The starting design is a 66-residue minibinder against an ImmA/IrrE family metallo-endopeptidase from Micrococcales. The target sequence may be one domain of that protein.

Target: MFDPWLVLRGQPHIRLEWATLEGRVGETNGVDLIRLDTRLLQVERRCVLTHELVHVAAAHRGCQPVTVERGVRRRCSELLIHVQDLRRELRWARSMGELAAELWVTERVLEDRLTHLTQQERNYLATGETAALTA

Starting design: MTLKQMLIKIISVAAAVDHGVNVKDEIADLKRTLKENASDFSKSEQKLHRFLIRDVDTEAKRKAAQ

The predicted pose of the binder on its target:
């Protein structure tokens, strides 16, 4: 399972600060500072930290266009949700909330994953489930 | 209708589009299925399903125009 806290510990030049942020839940300068909102719950902290680490990895220094932000959301969702885990949990989950909880992500991250599946991932998900439904 | 059933149905049609299959009837069936089973899903789940179906429909039309 991807662990953004382990990734952060492996990059000691990055400072993590906790603050009450207005109008957002996390931020970074793209170099050496990540701020997370103090009001985040545990699962939200995991998802928001991952999002900011993607910005740092891409050296995003300042506000990014909507298209770049969409790519960051996609990458974040791919790091947090392996398609094999998605397939496994999808067999049992009864709601988006339950599916997100079992994957240890927010519903927003789960939506980002589902809306950005690759062709190979769609085929992988369809063949296992399609075969089971047909049988 | 369960979350799994609806999502896999949508994903299976998307996979058919990836393989160049004509899915006009399947997309119409997806839209009808979601409408007829709307009470089985939360408002946010309905919104997600509509977005995914629209995304599949858009891609199918893009490939048909090639």

The binder meets a mostly helical site with its first and third helices. On helix 1, Leu3 lies against the target's Arg94, Ser95 and Met96, while Lys4 and Ile8 meet its Leu90 and Glu129. Further along, Ile11 and Asp18 engage the area around target Arg122. On helix 3, Glu45 and Leu48 touch target Met96, and Phe51 and Leu52 rest on target Thr115.

Every structure and binding effect here is a computational prediction, not a measurement. Each step edits the best design so far and is compared with it.

## Step 1: His49Phe

Binder His49, on helix 3, makes no steady contact with the target. Is the His49Phe variant predicted to be a stronger or weaker binder than the starting design?

Result: Stronger, and the edit is kept. Phe49 has no steady target contact either, though binder Leu3 now reaches target Leu99. The effect may be indirect, since nothing at position 49 explains it.

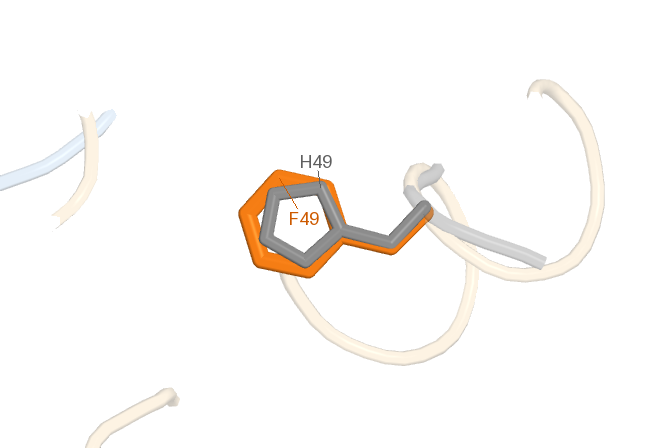
His49Phe, with the old side chain in gray and the new one in orange; target residues, blue in close-ups, are too distant to appear here. Throughout, dashed lines are the polar contacts of just the one model drawn; only those that persist from model to model count as bonds in the text.

## Step 2: Ala14Pro

Binder Ala14, on helix 1, just grazes target Arg122. What is the predicted verdict on Ala14Pro?

Result: Detrimental, so alanine stays. Pro14 brushes target Gln119 and Arg122, but binder Asp18 loses its hold on both, and Leu3 leaves target Arg94. Binder Leu7 and Ile8 pick up target Leu90 and Ala126, respectively. Proline cannot donate a helical backbone hydrogen bond, so it probably distorts helix 1.

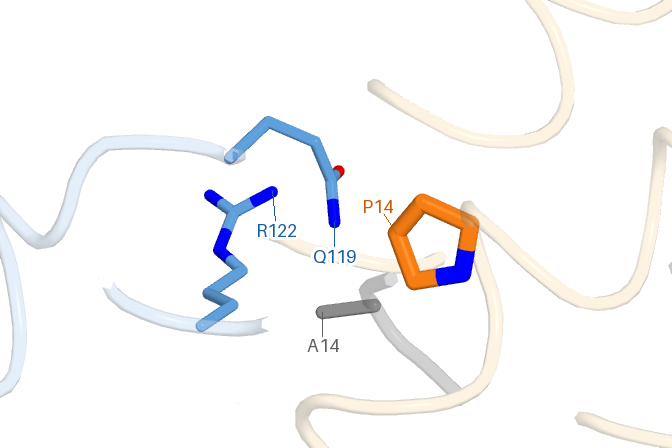
Ala14Pro beside target Gln119 and Arg122.

## Step 3: His19Phe

Binder His19, on helix 1, has only glancing contact with target Asn123. Is the His19Phe variant expected to be worse at binding than the best design so far?

Result: Yes, it is worse, and the edit is dropped. Phe19 makes the same faint contact, which leaves the loss unexplained. A nonpolar ring may be a poor match for this polar edge.

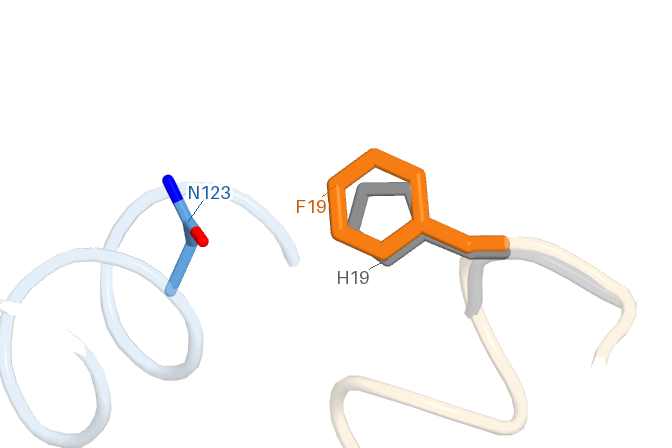
His19Phe near target Asn123.

## Step 4: Leu52Phe

Binder Leu52, on helix 3, rests against target Thr115. If Leu52Phe is introduced, what happens to predicted binding?

Result: It decreases sharply, so leucine stays. Phe52 gives up Thr115 and only skims target Leu114. The larger, rigid ring probably cannot settle where leucine does.

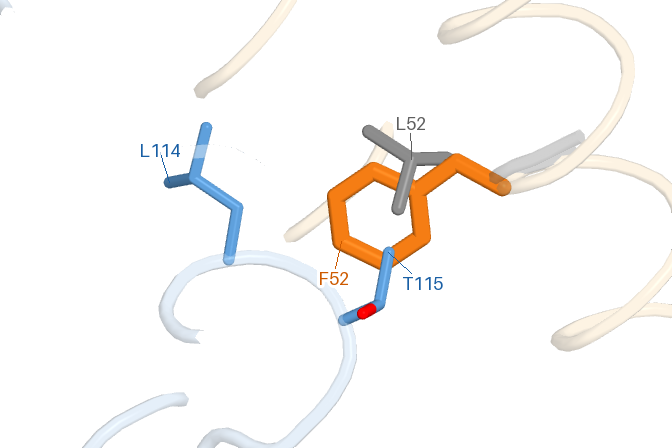
Leu52Phe with target Leu114 and Thr115.

## Step 5: Ile11Lys

Binder Ile11, on helix 1, nestles among target Leu117, Arg122 and Leu125. Does Ile11Lys make a stronger or weaker predicted binder?

Result: Far weaker, and the edit is discarded. The binder adopts a different pose, in which Lys11 hardly reaches target Thr115. A positive charge is likely costly between leucines and next to an arginine.

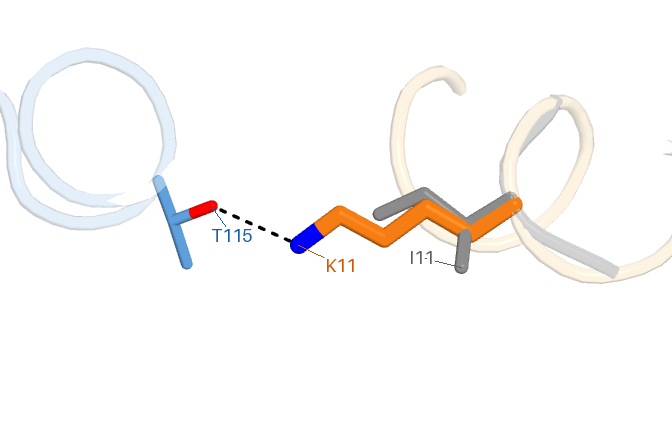
Ile11Lys near target Thr115, with the old binder laid onto the new pose.

## Step 6: Glu45Gln

Binder Glu45, on helix 3, touches target Ser95 and Met96 and hydrogen bonds to the Met96 backbone. What is the computed verdict on Glu45Gln?

Result: Highly detrimental, so glutamate stays. The variant cannot be placed on the target with confidence. Glutamine is nearly the same size but neutral, which suggests that the charged carboxylate matters as a partner for the backbone NH.

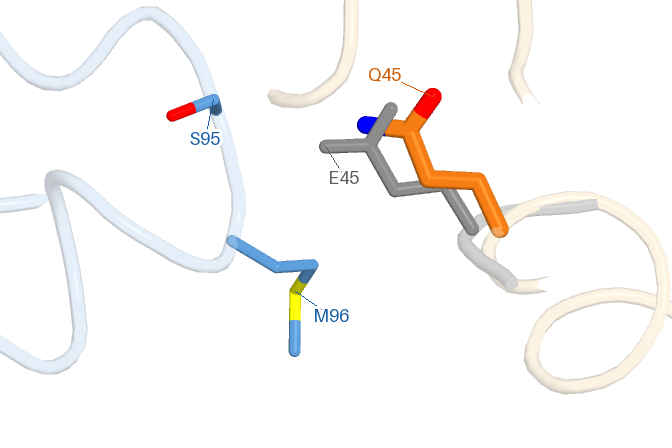
Glu45Gln with target Ser95 and Met96.

## Step 7: Asp18His

Binder Asp18, on helix 1, lies against target Gln119 and forms a salt bridge with target Arg122. Is the Asp18His variant predicted to be worse at binding?

Result: Yes, much worse, and aspartate stays. His18 still meets Gln119, but the salt bridge is gone, and binder Lys4 no longer packs against target Glu129. Losing the negative charge opposite the arginine is the likely cause.

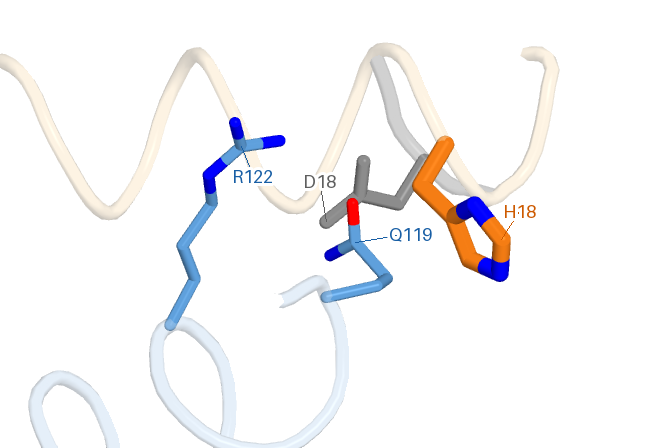
Asp18His beside target Gln119 and Arg122.

## Step 8: Leu3Val

Binder Leu3, early in helix 1, sits among target Leu90, Arg94, Ser95, Met96 and Leu99. What happens to modelled binding with Leu3Val?

Result: It falls steeply, and the edit is dropped. Val3 reaches only Ser95 and Met96. Binder Lys4 gains a hydrogen bond to the backbone of target Arg91 but loses its packing and salt bridge with target Glu129. Valine seems too short to reach the leucines of this pocket.

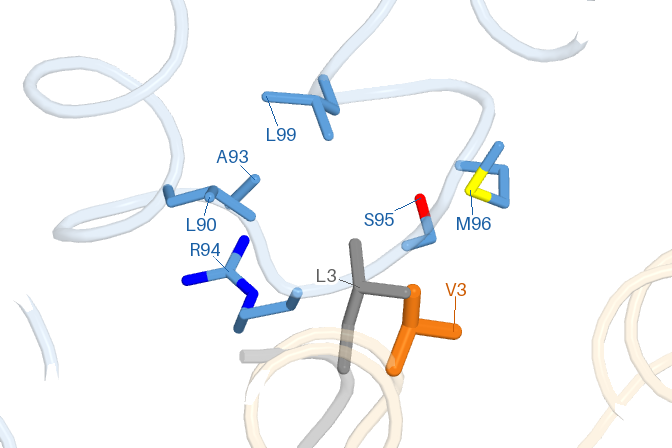
Leu3Val among target Leu90, Arg94, Ser95, Met96 and Leu99.

## Step 9: Leu3Gln

Binder Leu3 touches both the target's loop at Arg94 and Ser95 and the nonpolar side chains flanking it. Is the Leu3Gln variant expected to bind more strongly or more weakly?

Result: Far more weakly, so leucine stays. No reliable arrangement of the complex emerges. Glutamine has the length that valine lacks, but its polar amide is probably ill suited to target Leu90, Met96 and Leu99.

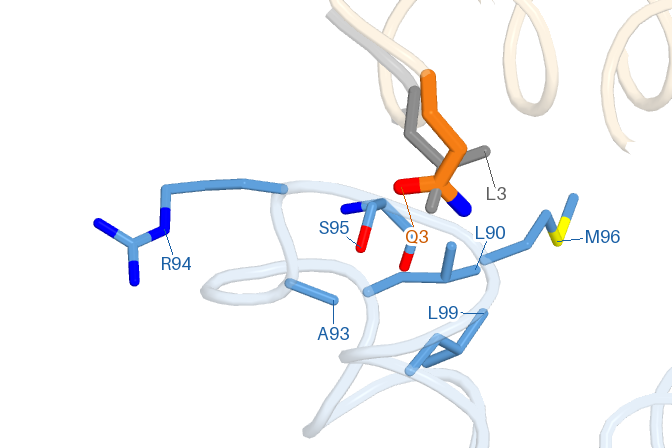
Leu3Gln among target Leu90, Arg94, Ser95, Met96 and Leu99.

## Step 10: Leu7Lys

Binder Leu7, one turn along helix 1 from Leu3, leans on target Leu114. What is the predicted verdict on Leu7Lys?

Result: Strongly detrimental, and the edit is discarded. The binder's position becomes uncertain, so no new contacts can be assigned. Burying a charge in a leucine-to-leucine contact is a plausible reason.

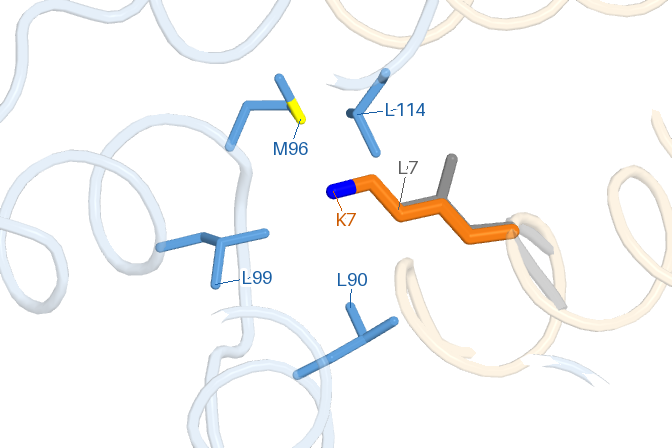
Leu7Lys, laid onto the earlier design's pose, with target Leu90, Met96, Leu99 and Leu114.

## Step 11: Leu7Asn

Leu7Asn puts a neutral amide where the binder's leucine meets target Leu114. Is this variant computed to be worse at binding than the best design so far?

Result: Yes, far worse, and leucine stays. Again there is no trustworthy placement. Since charged and neutral polar replacements both fail, the position probably needs nonpolar surface.

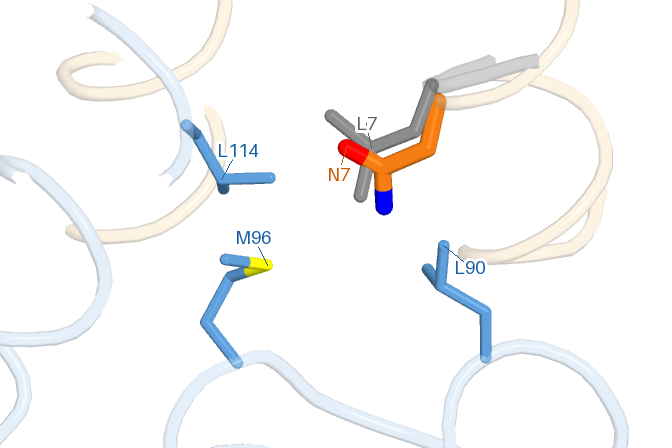
Leu7Asn with target Leu90, Met96 and Leu114.

## Step 12: Lys4Gln

Binder Lys4, on helix 1, lies against target Leu90 and Glu129, forming a salt bridge with the latter. Suppose Lys4Gln is introduced: what happens to predicted binding?

Result: It increases, and the edit joins His49Phe. Gln4 keeps the Leu90 contact without the salt bridge, and binder Leu3 loses touch with target Arg94. These losses do not explain the gain. Perhaps a neutral side chain is easier to hold beside Leu90, and the salt bridge contributes little.

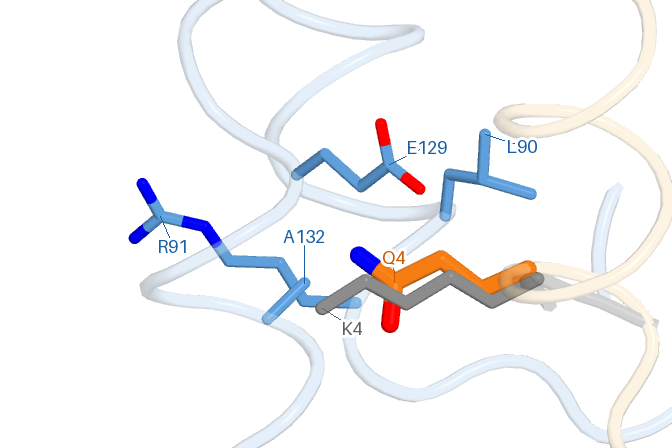
Lys4Gln with target Leu90, Arg91, Glu129 and Ala132.

## Step 13: Ala15Leu

Binder Ala15, on helix 1, lightly brushes target Arg122. Is the Ala15Leu variant a stronger or weaker binder in the prediction?

Result: Neither, it is about on par, and alanine stays. Leu15 reaches target Asn123, while binder Ile8 comes away from target Leu90. The gain and the loss may cancel out.

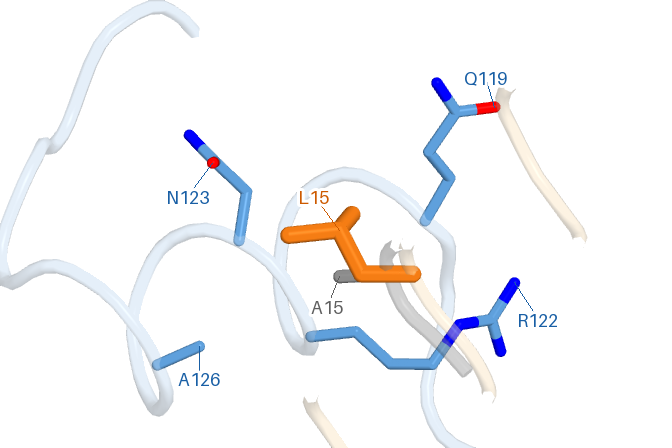
Ala15Leu with target Gln119, Arg122, Asn123 and Ala126.

## Step 14: Leu48Phe

Binder Leu48, on helix 3, contacts target Met96 and Glu111. What is the computed verdict on Leu48Phe?

Result: Beneficial, and the edit is carried forward. Phe48 keeps both partners and extends to target Leu114. Binder Glu45 gains contact with target Ser95, while Leu52 leaves target Thr115. The broader ring probably covers the nonpolar surface of Met96 and Leu114 more fully.

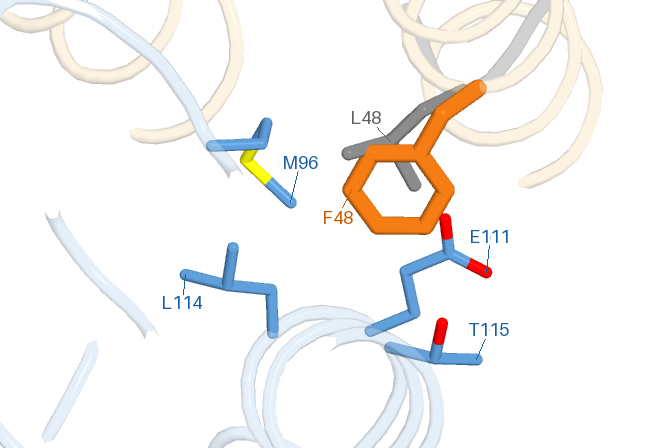
Leu48Phe with target Met96, Glu111, Leu114 and Thr115.

## Step 15: Gln4Tyr

In the best design so far, binder Gln4 rests on target Leu90 and now hydrogen bonds to target Glu129. Is the Gln4Tyr variant predicted to be worse at binding?

Result: No, it is roughly equivalent, and glutamine stays. Tyr4 lies against target Leu90 and Arg91 but lacks the hydrogen bond. The added packing may make up for the lost polar contact.

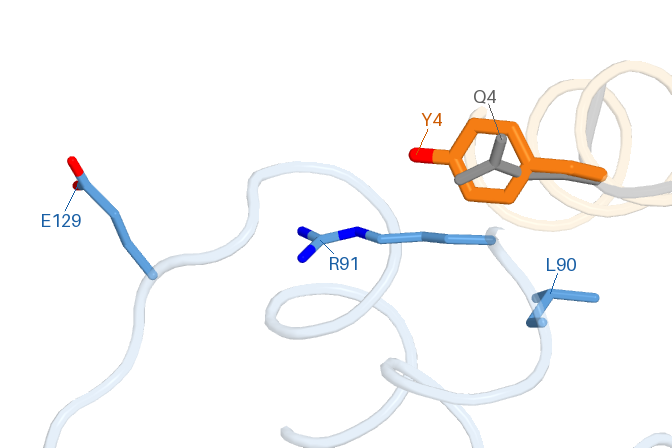
Gln4Tyr with target Leu90, Arg91 and Glu129.

## Step 16: Leu3His

Binder Leu3 occupies the pocket formed by target Leu90, Arg94, Ser95, Met96 and Leu99. With Leu3His, what is expected to happen to binding?

Result: It drops greatly, so leucine stays. The prediction yields no dependable pose. A flat, polar ring probably suits neither the shape nor the chemistry here. Together with valine and glutamine, it suggests that the pocket needs both reach and nonpolar character.

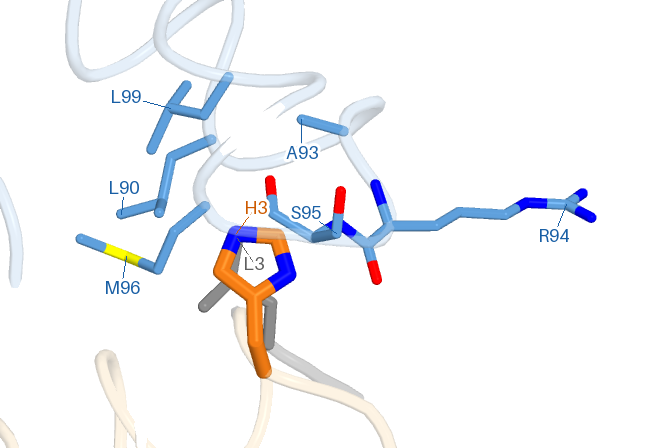
Leu3His among target Leu90, Arg94, Ser95, Met96 and Leu99.

## Step 17: Phe48Arg

Binder Phe48 spans target Met96, Glu111 and Leu114. Is the Phe48Arg variant modelled as a stronger or weaker binder?

Result: Much weaker, and phenylalanine stays. Arg48 forms a salt bridge with Glu111 but abandons Met96 and Leu114, and binder Phe51 loses target Thr115. The charge pair apparently cannot replace the nonpolar packing.

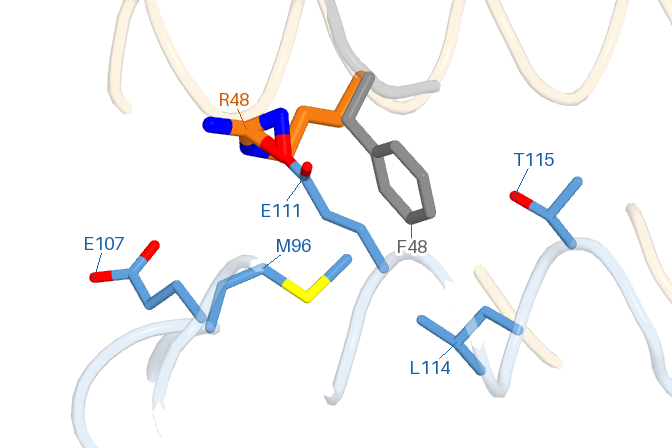
Phe48Arg with target Met96, Glu107, Glu111, Leu114 and Thr115.

## Step 18: Ile11His

Binder Ile11 still sits against target Leu117, Arg122 and Leu125. What is the predicted verdict on Ile11His?

Result: Detrimental, so isoleucine stays. His11 keeps Leu117 and Arg122 and hydrogen bonds to the backbone of target Leu114, but loses Leu125. Binder Ile8 also leaves target Leu90 and Leu125, while binder Ala14 and Leu52 gain target Arg122 and Thr115, respectively. As with lysine, a polar side chain seems to cost more nonpolar packing than it repays.

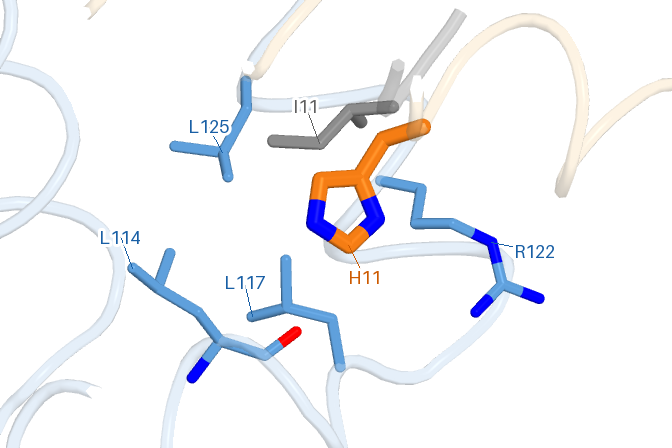
Ile11His with target Leu114, Leu117, Arg122 and Leu125.

## The final design

The best design overall carries Lys4Gln/Leu48Phe/His49Phe. It is predicted to bind far better than the starting design, and its interface is modelled with confidence.

Final design: MTLQQMLIKIISVAAAVDHGVNVKDEIADLKRTLKENASDFSKSEQKFFRFLIRDVDTEAKRKAAQ

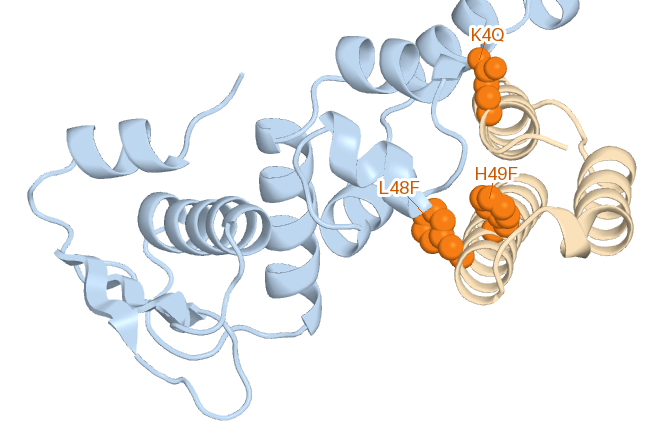
The whole final complex, with the target in pale blue, the binder in pale orange and the side chains that differ from the start as orange spheres.

## What this target wants from a binder

The predictions favor a nonpolar stripe along binder helix 1. Leu3 fills the pocket lined by target Leu90, Met96 and Leu99, Leu7 meets target Leu114, and Ile11 lies against target Leu117 and Leu125. Every polar or charged replacement tried at these positions lowers predicted binding, as does shortening Leu3 to valine. On helix 3, position 48 does best with phenylalanine across target Met96 and Leu114. Binder Ile8 and Phe51 add packing, though no step edits them.

The predictions also favor two acidic binder residues: Asp18 opposite target Arg122, and Glu45 at the backbone of target Met96. Not every charge pair helps, however. At binder position 4, glutamine does better than a salt-bridging lysine, and tyrosine does about as well as glutamine. At position 48, arginine does far worse despite pairing with target Glu111.

Proline at binder position 14 is best avoided, and the predictions do not reward bulk for its own sake. Leucine at 15 changes little, and phenylalanine is disfavored at 19 and strongly so at 52. Yet it is favored at 49 without any steady target contact, so positions outside the interface can matter too.